The starting design was a 75-residue minibinder against a DUF3291 domain-containing protein from Maricaulis.

Target sequence: MNAAAHHLAQINVAYARYDIEDPRFQPFVDLLDPVNAMAERMPGFIWRNAEPEPPGTLEAAGLGDPRLLVNMSVWMDIDSLAMFVFKTAHLKVMNRRAEWFRSVDAPTMALWWVKAGHVPTPQEAADKLDALARTGATPEAFTFHSLFLPDGSDFELDRSRFTLA

Starting binder: MTIREVISAFMDKFFEMLRRMKEQGISKEEAKERIKSFLQEFSVALKENGGNPETLEMALELFLFMLDIYFEDRQ

This is the structural model for those sequences.
Amino acid sequence: MNAAAHHLAQINVAYARYDIEDPRFQPFVDLLDPVNAMAERMPGFIWRNAEPEPPGTLEAAGLGDPRLLVNMSVWMDIDSLAMFVFKTAHLKVMNRRAEWFRSVDAPTMALWWVKAGHVPTPQEAADKLDALARTGATPEAFTFHSLFLPDGSDFELDRSRFTLA
Amino acid sequence: MTIREVISAFMDKFFEMLRRMKEQGISKEEAKERIKSFLQEFSVALKENGGNPETLEMALELFLFMLDIYFEDRQ
């Protein structure tokens, strides 16, 4: 194969209101592994980061705040990630996020293309969040509000495909 | 077992049930019927391990969501 396929990488971060062992956080914490296991079984899923990450790796990338939850994953295409993200938004564990996480003005999610087989690092992902904060969405780093194909052209997501009947 | 461990163990069994039913050509509606005894067993196990009604409700919602997604694949 002479042309590498591209896969969609994502990072999302969330700023917890509570320490992981706080009783108020436990309803979310109890569902964390199950939700991740579900993601791994979705069509088009490729990879997600280890929990926990190796010591020091998040800290070196500026993502070491103990109240910061970091999720990174790689998916075959935009539709595959969109299926997971938009379909899970209805779940109580997801739509109750404000009980457990605070709002911030900085970007909390970034998407970018990687060559097939590439596994993103925390530093790579943090750099994408920083780029998004500086310039807004570009083909280098973007969001579901402004999507791009690997060649940099615009992509329009048909959101009607993700509405439950 | 912890709540997380109970949910995880039952989720592994659930995925295998979904896989087999889909291979057999079972409709989504029939699959929902067939999983009722499994979900009842899960409910008992969760309660025996200290799960409260709100945790049970969210976990059941997750299982039913997974069934809906799994059976949306064409083929």

All structures and binding effects described here were inferred by computation, and none was observed in an experiment.

The binder lay against the target with its first and third helices. On helix 1, I3 touched target D30, I7 and M11 rested on target P34, and F15 met target R41, while R4 and D12 formed salt bridges with target D33 and R41, respectively. On helix 3, M58, L62, F65, M66 and I69 covered a largely hydrophobic target surface that included L31, V35, M38, M42, L91 and V93. Binder E57 and E61 engaged target K92, and binder E72 paired with target K87.

Each design was made from, and compared with, the best one so far, called the template. Mutations always refer to the binder.

## Design 1: R4K/E61V

R4 had formed a salt bridge with target D33, while E61 had touched target L91 and hydrogen-bonded to the backbone of target K92. With R4K/E61V included, the binder was predicted to underperform the template by a wide margin. No reliable bound structure emerged. Lysine keeps the positive charge whereas a valine side chain cannot hydrogen-bond, which made E61V the likelier cause, though the two were not separated.

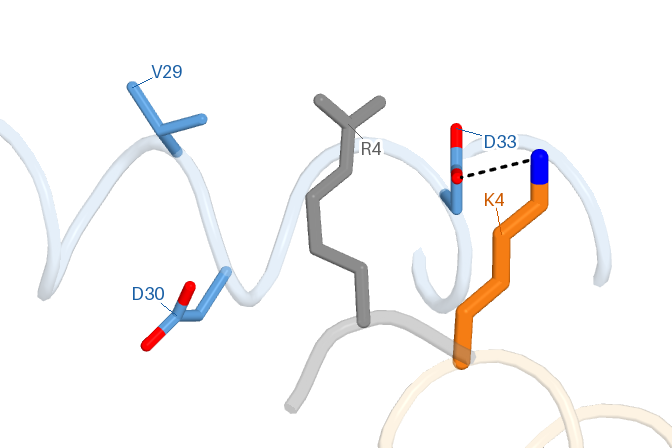
R4K near target V29, D30 and D33, with the old side chain in gray, the new one in orange and target residues in blue. Dashes in these pictures mark polar contacts in a single prediction; the description keeps to bonds found in a majority of the models.

## Design 2: I3M/E61D

I3 had rested on target D30, and E61 on target L91 and the K92 backbone. Predicted affinity following I3M/E61D turned out essentially unchanged. M3 still touched target D30, and D61 kept the backbone hydrogen bond, while binder L62 picked up target L91 and binder R74 reached target P43. The shorter acid apparently did the same job, but the template was retained.

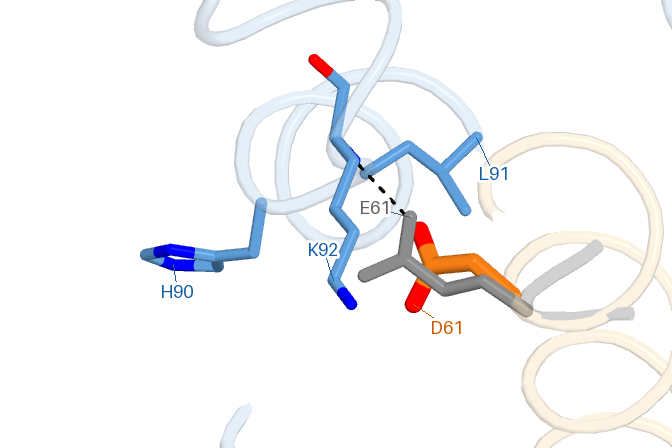
E61D beside target H90, L91 and K92.

## Design 3: R4E

This mutation reversed the charge of R4, the salt-bridge partner of target D33. Taken alone, the R4E variant might well bind as tightly as the template, according to the prediction, and it was not adopted. E4 lay against target D30, D33 and P34, with its negative charge close to that of D33. This suggested that the original salt bridge was dispensable, or that the added packing made up for it.

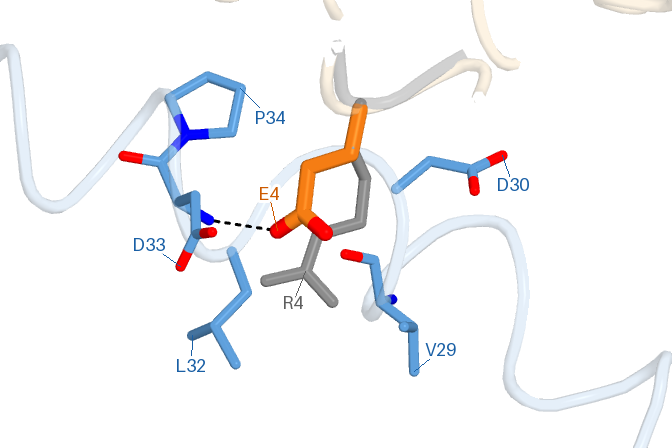
R4E among target D30, D33 and P34.

## Design 4: E72D

E72, in a binder loop, had paired with target K87. With E72D in place, the binder was expected to track the template closely, and the template stayed. D72 made the same salt bridge, probably because a loop and a flexible lysine can adjust to an acid that is one carbon shorter.

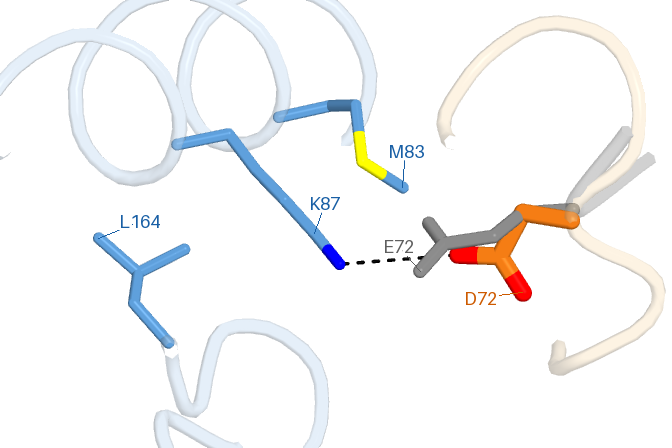
E72D with target M83, K87 and L164.

## Design 5: M11F

M11, on helix 1, had leaned on target P34. Computed affinity following M11F turned out higher, and this design became the template. F11 kept target P34 and added target A37. Elsewhere, binder I7 gained target D30 and binder M66 gained target R41, while binder I69 left target K87. A flat, rigid ring probably covered the small proline and alanine side chains better than methionine had.

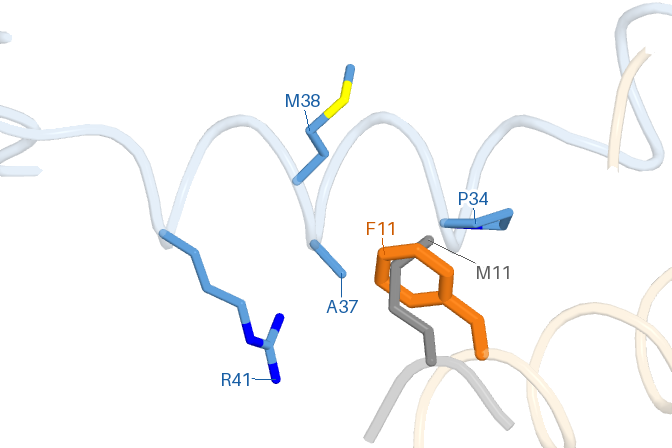
M11F alongside target P34, A37, M38 and R41.

## Design 6: M58N

M58, on helix 3, had reached target P27, L31, K92, V93 and W100. On its own, the M58N variant was modelled as likely to bind less tightly than the template. N58 only grazed target L31 and V93, and binder E61 lost a salt bridge that it had made with target K92 in the template. Asparagine seemed too short and polar to fill this mostly hydrophobic site.

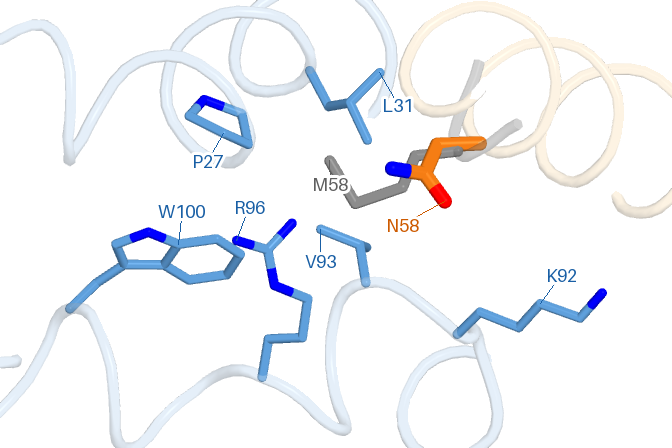
M58N amid target P27, L31, K92, V93 and W100.

## Design 7: F65V/M66Y

F65 had covered target M38, K87, T88 and L91, and its neighbor M66 had touched target M38 and R41. Carrying both mutations, the binder was predicted to stay level with the template, so neither was kept. V65 retained only target L91, while Y66 held both of the methionine's partners. Contact with target A37 passed from binder F11 to F15, and binder I69 regained target K87. A gain at one position may have offset a loss at the other, or both may have been neutral.

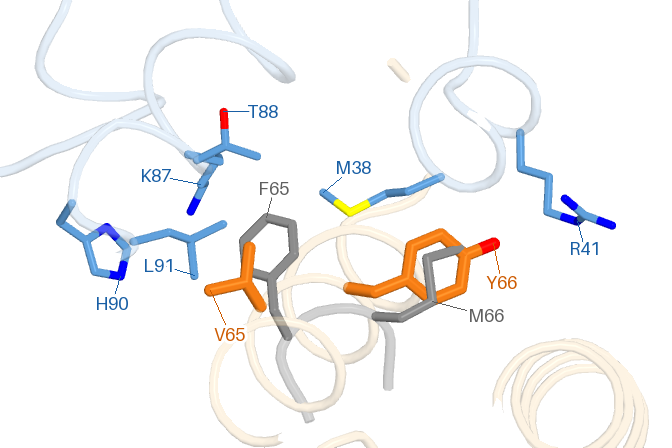
F65V/M66Y with target M38, R41, K87, T88 and L91.

## Design 8: R4V

In this template, R4 had lain along target D30 and L32 as well as pairing with target D33. Modelled affinity following R4V turned out lower. V4 touched target D30 and D33, without the salt bridge or the L32 contact. Since glutamate had been tolerated here, lost charge alone was an unlikely explanation. A hydrophobic, beta-branched residue probably suited both the helix and its acidic surroundings less well than a long polar one.

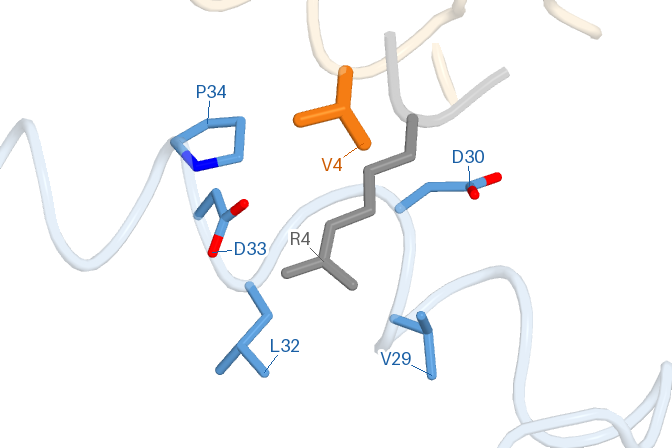
R4V near target D30, L32 and D33.

## Design 9: F11E/Q75I

F11 had covered target P34 and A37, while Q75, at the binder's C-terminus, had made no lasting contact. The F11E/Q75I variant was predicted to bind far less tightly than the template. E11 kept only target P34, and I75 found no steady partner. The salt bridge from binder E61 to target K92 also went, as did the contact of binder M66 with target R41. Placing a charge on a nonpolar patch was the probable cause, although an effect of Q75I could not be excluded.

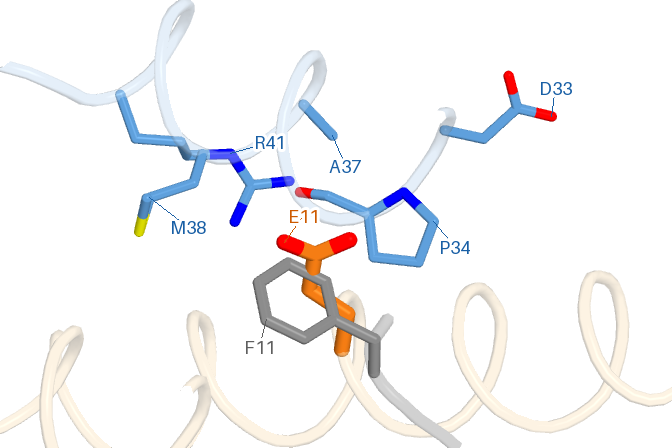
F11E beside target D33, P34 and A37.

## Design 10: E54D/A59R

On helix 3, E54 had formed a salt bridge with target R96 while lying near target E99, and A59 had just brushed target L31. With E54D/A59R included, the binder was expected to fall far short of the template. Neither new residue held a steady contact. Binder I3, R4 and I7 all left target D30, which hydrogen-bonded to binder N52 instead. The shorter acid may have failed to reach its partner, or the bulky arginine may have unsettled the binder's seating.

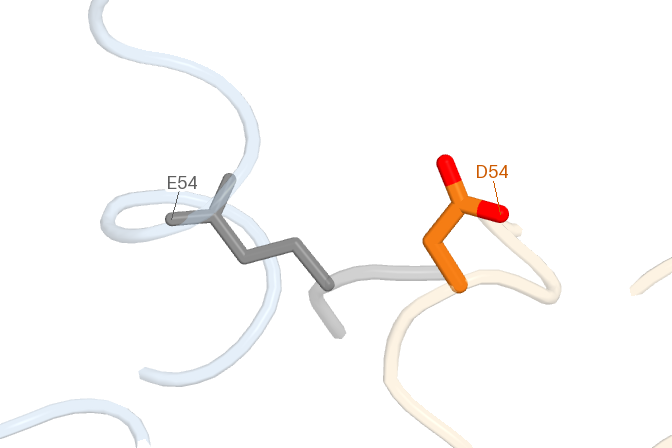
E54D, with the old binder laid onto the new pose and no target residue near enough to draw.

## Design 11: F15M

F15, on helix 1, had rested against target R41. Predicted affinity following F15M turned out higher, and the template now carried M11F/F15M. M15 touched the same arginine, and binder S8 gained a contact with target D33. These small changes did not clearly explain the improvement, though a flexible methionine may have fitted better one turn away from the F11 ring.

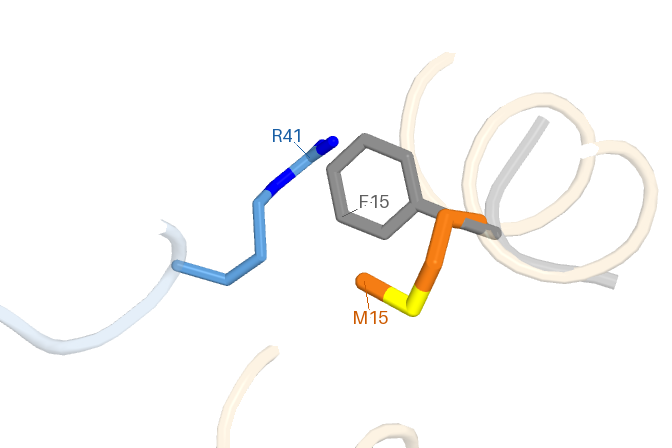
F15M next to target R41.

## Design 12: A59L

A59 had made only glancing contact with target L31. Taken alone, the A59L variant was computed to bind much less tightly than the template. L59 pressed against target L31 and P34, and binder T55 reached target D30, but binder I3 and R4 lost D30, and R4 also lost target L32. The larger side chain seemed to gain its contacts by displacing the start of helix 1.

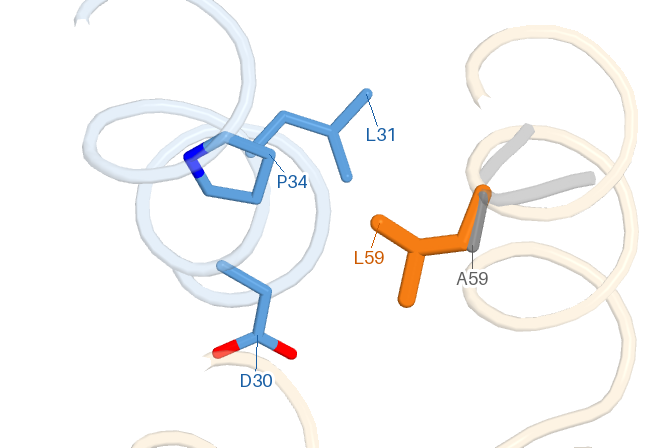
A59L with target D30, L31 and P34.

## Design 13: E61Y

E61 had lain on target L91 and hydrogen-bonded to the target's K92 backbone. As long as E61Y was included, the binder was predicted to underperform the template severely. The variant could not be placed on the target with confidence, so its contacts were unknown. A bulky ring probably could not stand in for the carboxylate that glutamate and aspartate had both offered.

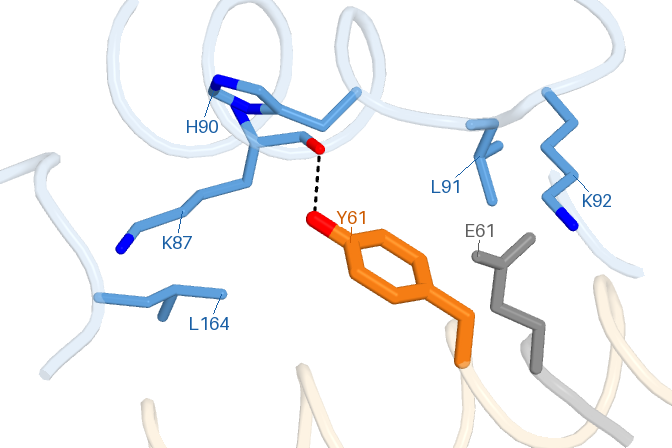
E61Y near target K87, H90, L91 and K92.

## Design 14: M58F

M58 had nestled among target P27, L31, K92, V93 and R96. Computed affinity following M58F turned out far lower. F58 kept target L31, K92 and V93 but missed the others. Binder S8 lost target D33, while binder F11 gained target M38. Together with M58N, this suggested that the site needed methionine's length and flexibility as well as its hydrophobicity.

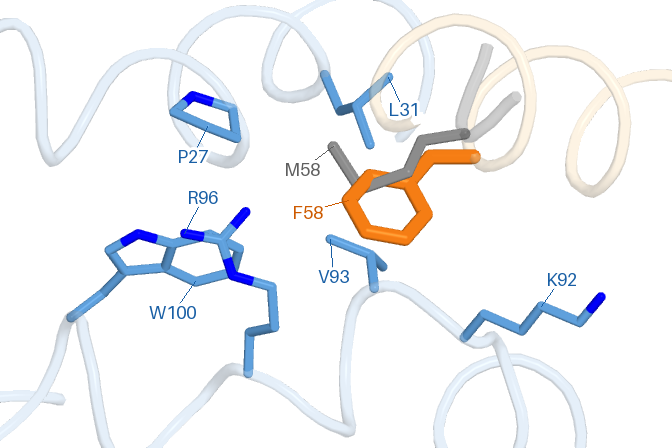
M58F among target P27, L31, K92, V93 and R96.

## Design 15: E61W

Tryptophan replaced the glutamate that had met target L91 and the K92 backbone. By itself, the E61W variant was expected to bind far more weakly than the template. The binder took a different pose, in which W61 lay against target K87 and the backbone hydrogen bond was gone. As with tyrosine, a large aromatic group appeared incompatible with the original arrangement.

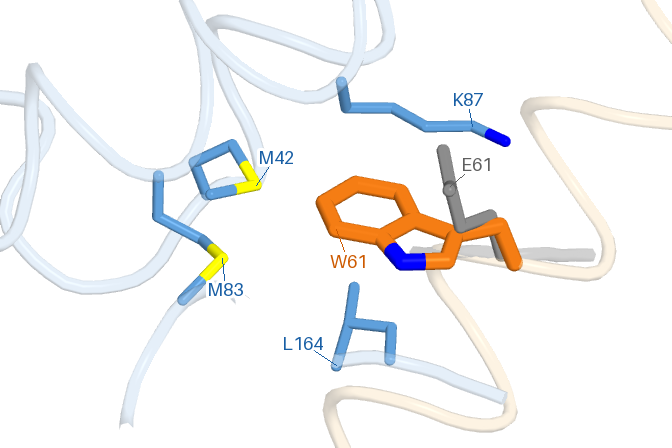
E61W with target M42, M83, K87 and L164, the old binder laid onto the new pose.

## Design 16: R4I

R4 had touched target D30 and L32 and bridged to target D33. With R4I present, the binder was predicted to trail the template by a long way. I4 touched target D30 and D33, as valine had. Other contacts shifted, and despite some gains, binder S8, F11 and E61 lost target D33, P34 and L91, respectively. The result reinforced the inference that branched hydrophobic residues did not suit this polar edge.

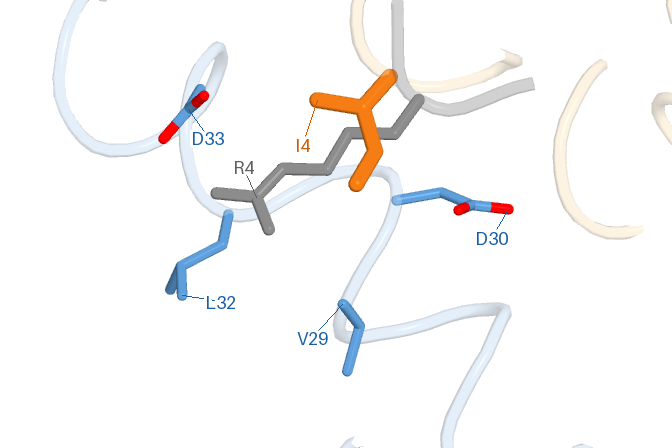
R4I beside target V29, D30, L32 and D33.

## Design 17: E16D/M66F

E16, on helix 1, had made no lasting target contact, while M66 had touched target M38 and R41. Modelled affinity following E16D/M66F turned out higher, and both mutations entered the template. D16 still had no steady partner, but F66 spread across target P34, A37, M38 and R41. Binder L62 added target L31 and V93, and binder S8 hydrogen-bonded to target D33. Broader nonpolar coverage by the ring was a plausible reason, but neither mutation was tried alone.

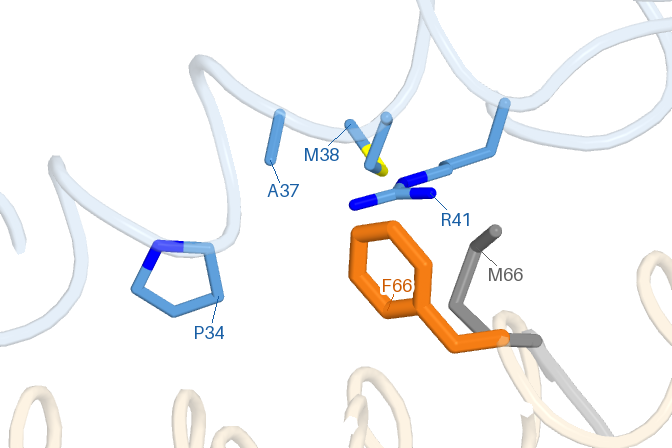
M66F alongside target P34, A37, M38 and R41.

## Design 18: I7H/L62Y

I7 had touched target D30, L31 and P34, and L62 had sat centrally against target L31, P34, V35, M38 and V93. The I7H/L62Y variant was predicted to bind much less tightly than the template. No dependable pose was found. Putting polar rings in place of two closely packed aliphatic residues probably disrupted the interface core, though the share of each was unknown.

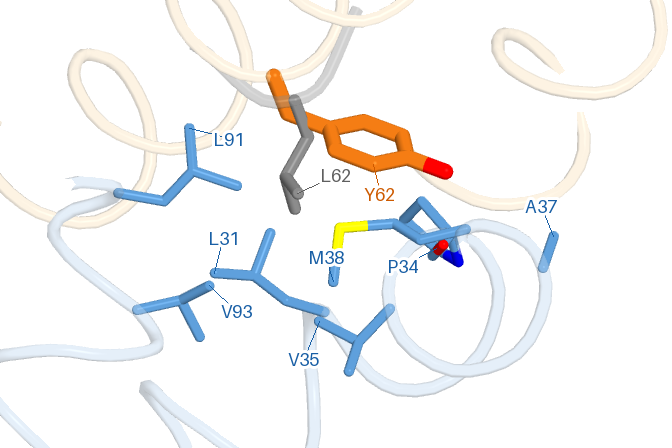
L62Y laid onto the earlier design's pose, with target L31, P34, V35, M38 and V93.

## Design 19: A59L

A59L was repeated on the template containing E16D/M66F, where A59 still only skimmed target L31. With the leucine included, the binder was again expected to fall well below the template. L59 met target L31 and P34, and once more binder I3 and R4 came away from target D30, with R4 also leaving target L32. The same shift in two templates suggested that this position had little room to spare.

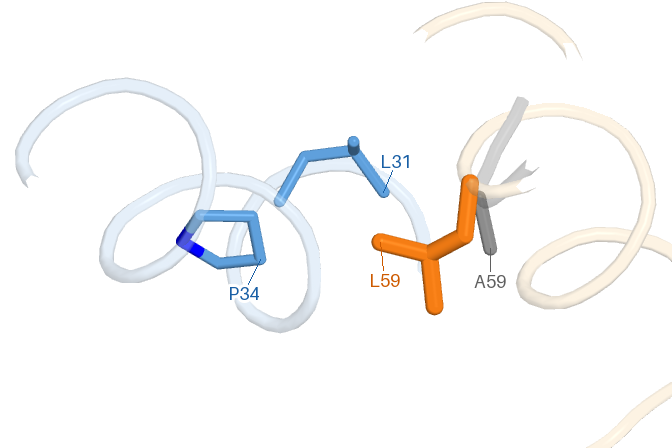
A59L next to target L31 and P34.

## The final design and the target's preferences

The best design overall was design 17, which carried M11F/F15M/E16D/M66F. It was predicted to bind far better than the starting design, and its interface was modelled with confidence.

Final binder: MTIREVISAFFDKFMDMLRRMKEQGISKEEAKERIKSFLQEFSVALKENGGNPETLEMALELFLFFLDIYFEDRQ

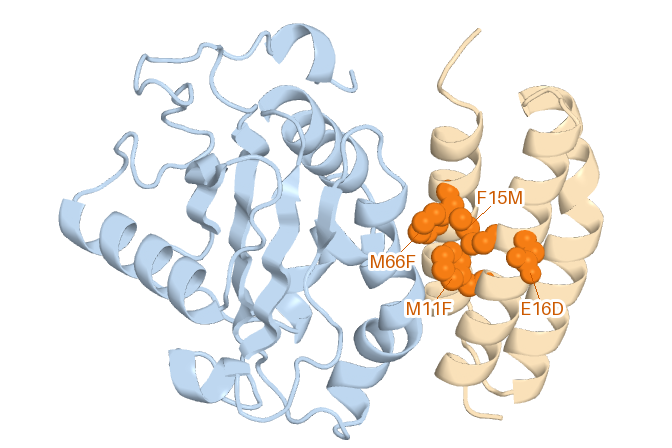
The final complex, with the target in pale blue, the binder in pale orange and the side chains that differ from the start as orange spheres.

The predictions favored a closely fitted hydrophobic center over target L31, P34, A37, M38 and V93. On the binder, this meant aliphatic I7 and L62, a flexible methionine at 58, phenylalanine at 11, and methionine at 15 against target R41. Phenylalanine at 66 was also favored, though only tested with E16D. F65 made broad contacts, yet valine there was tolerated alongside M66Y.

Around that center, the predictions favored polar residues: arginine or glutamate at binder position 4 near target D33, an acid at 61 for the backbone of target K92, and either acid at 72 for target K87. Binder E54 and E57 also formed salt bridges, with target R96 and K92, but their individual value was not established.

The mutations to avoid for predicted affinity were valine or isoleucine at 4, asparagine or phenylalanine at 58, leucine in place of the small alanine at 59, and large aromatics at 61. Evidence from paired mutations also argued against an acid at 11, arginine at 59, valine at 61, and polar rings at 7 and 62. Added bulk was favored over target P34 and A37, but not at binder positions 58 and 59 beside target L31.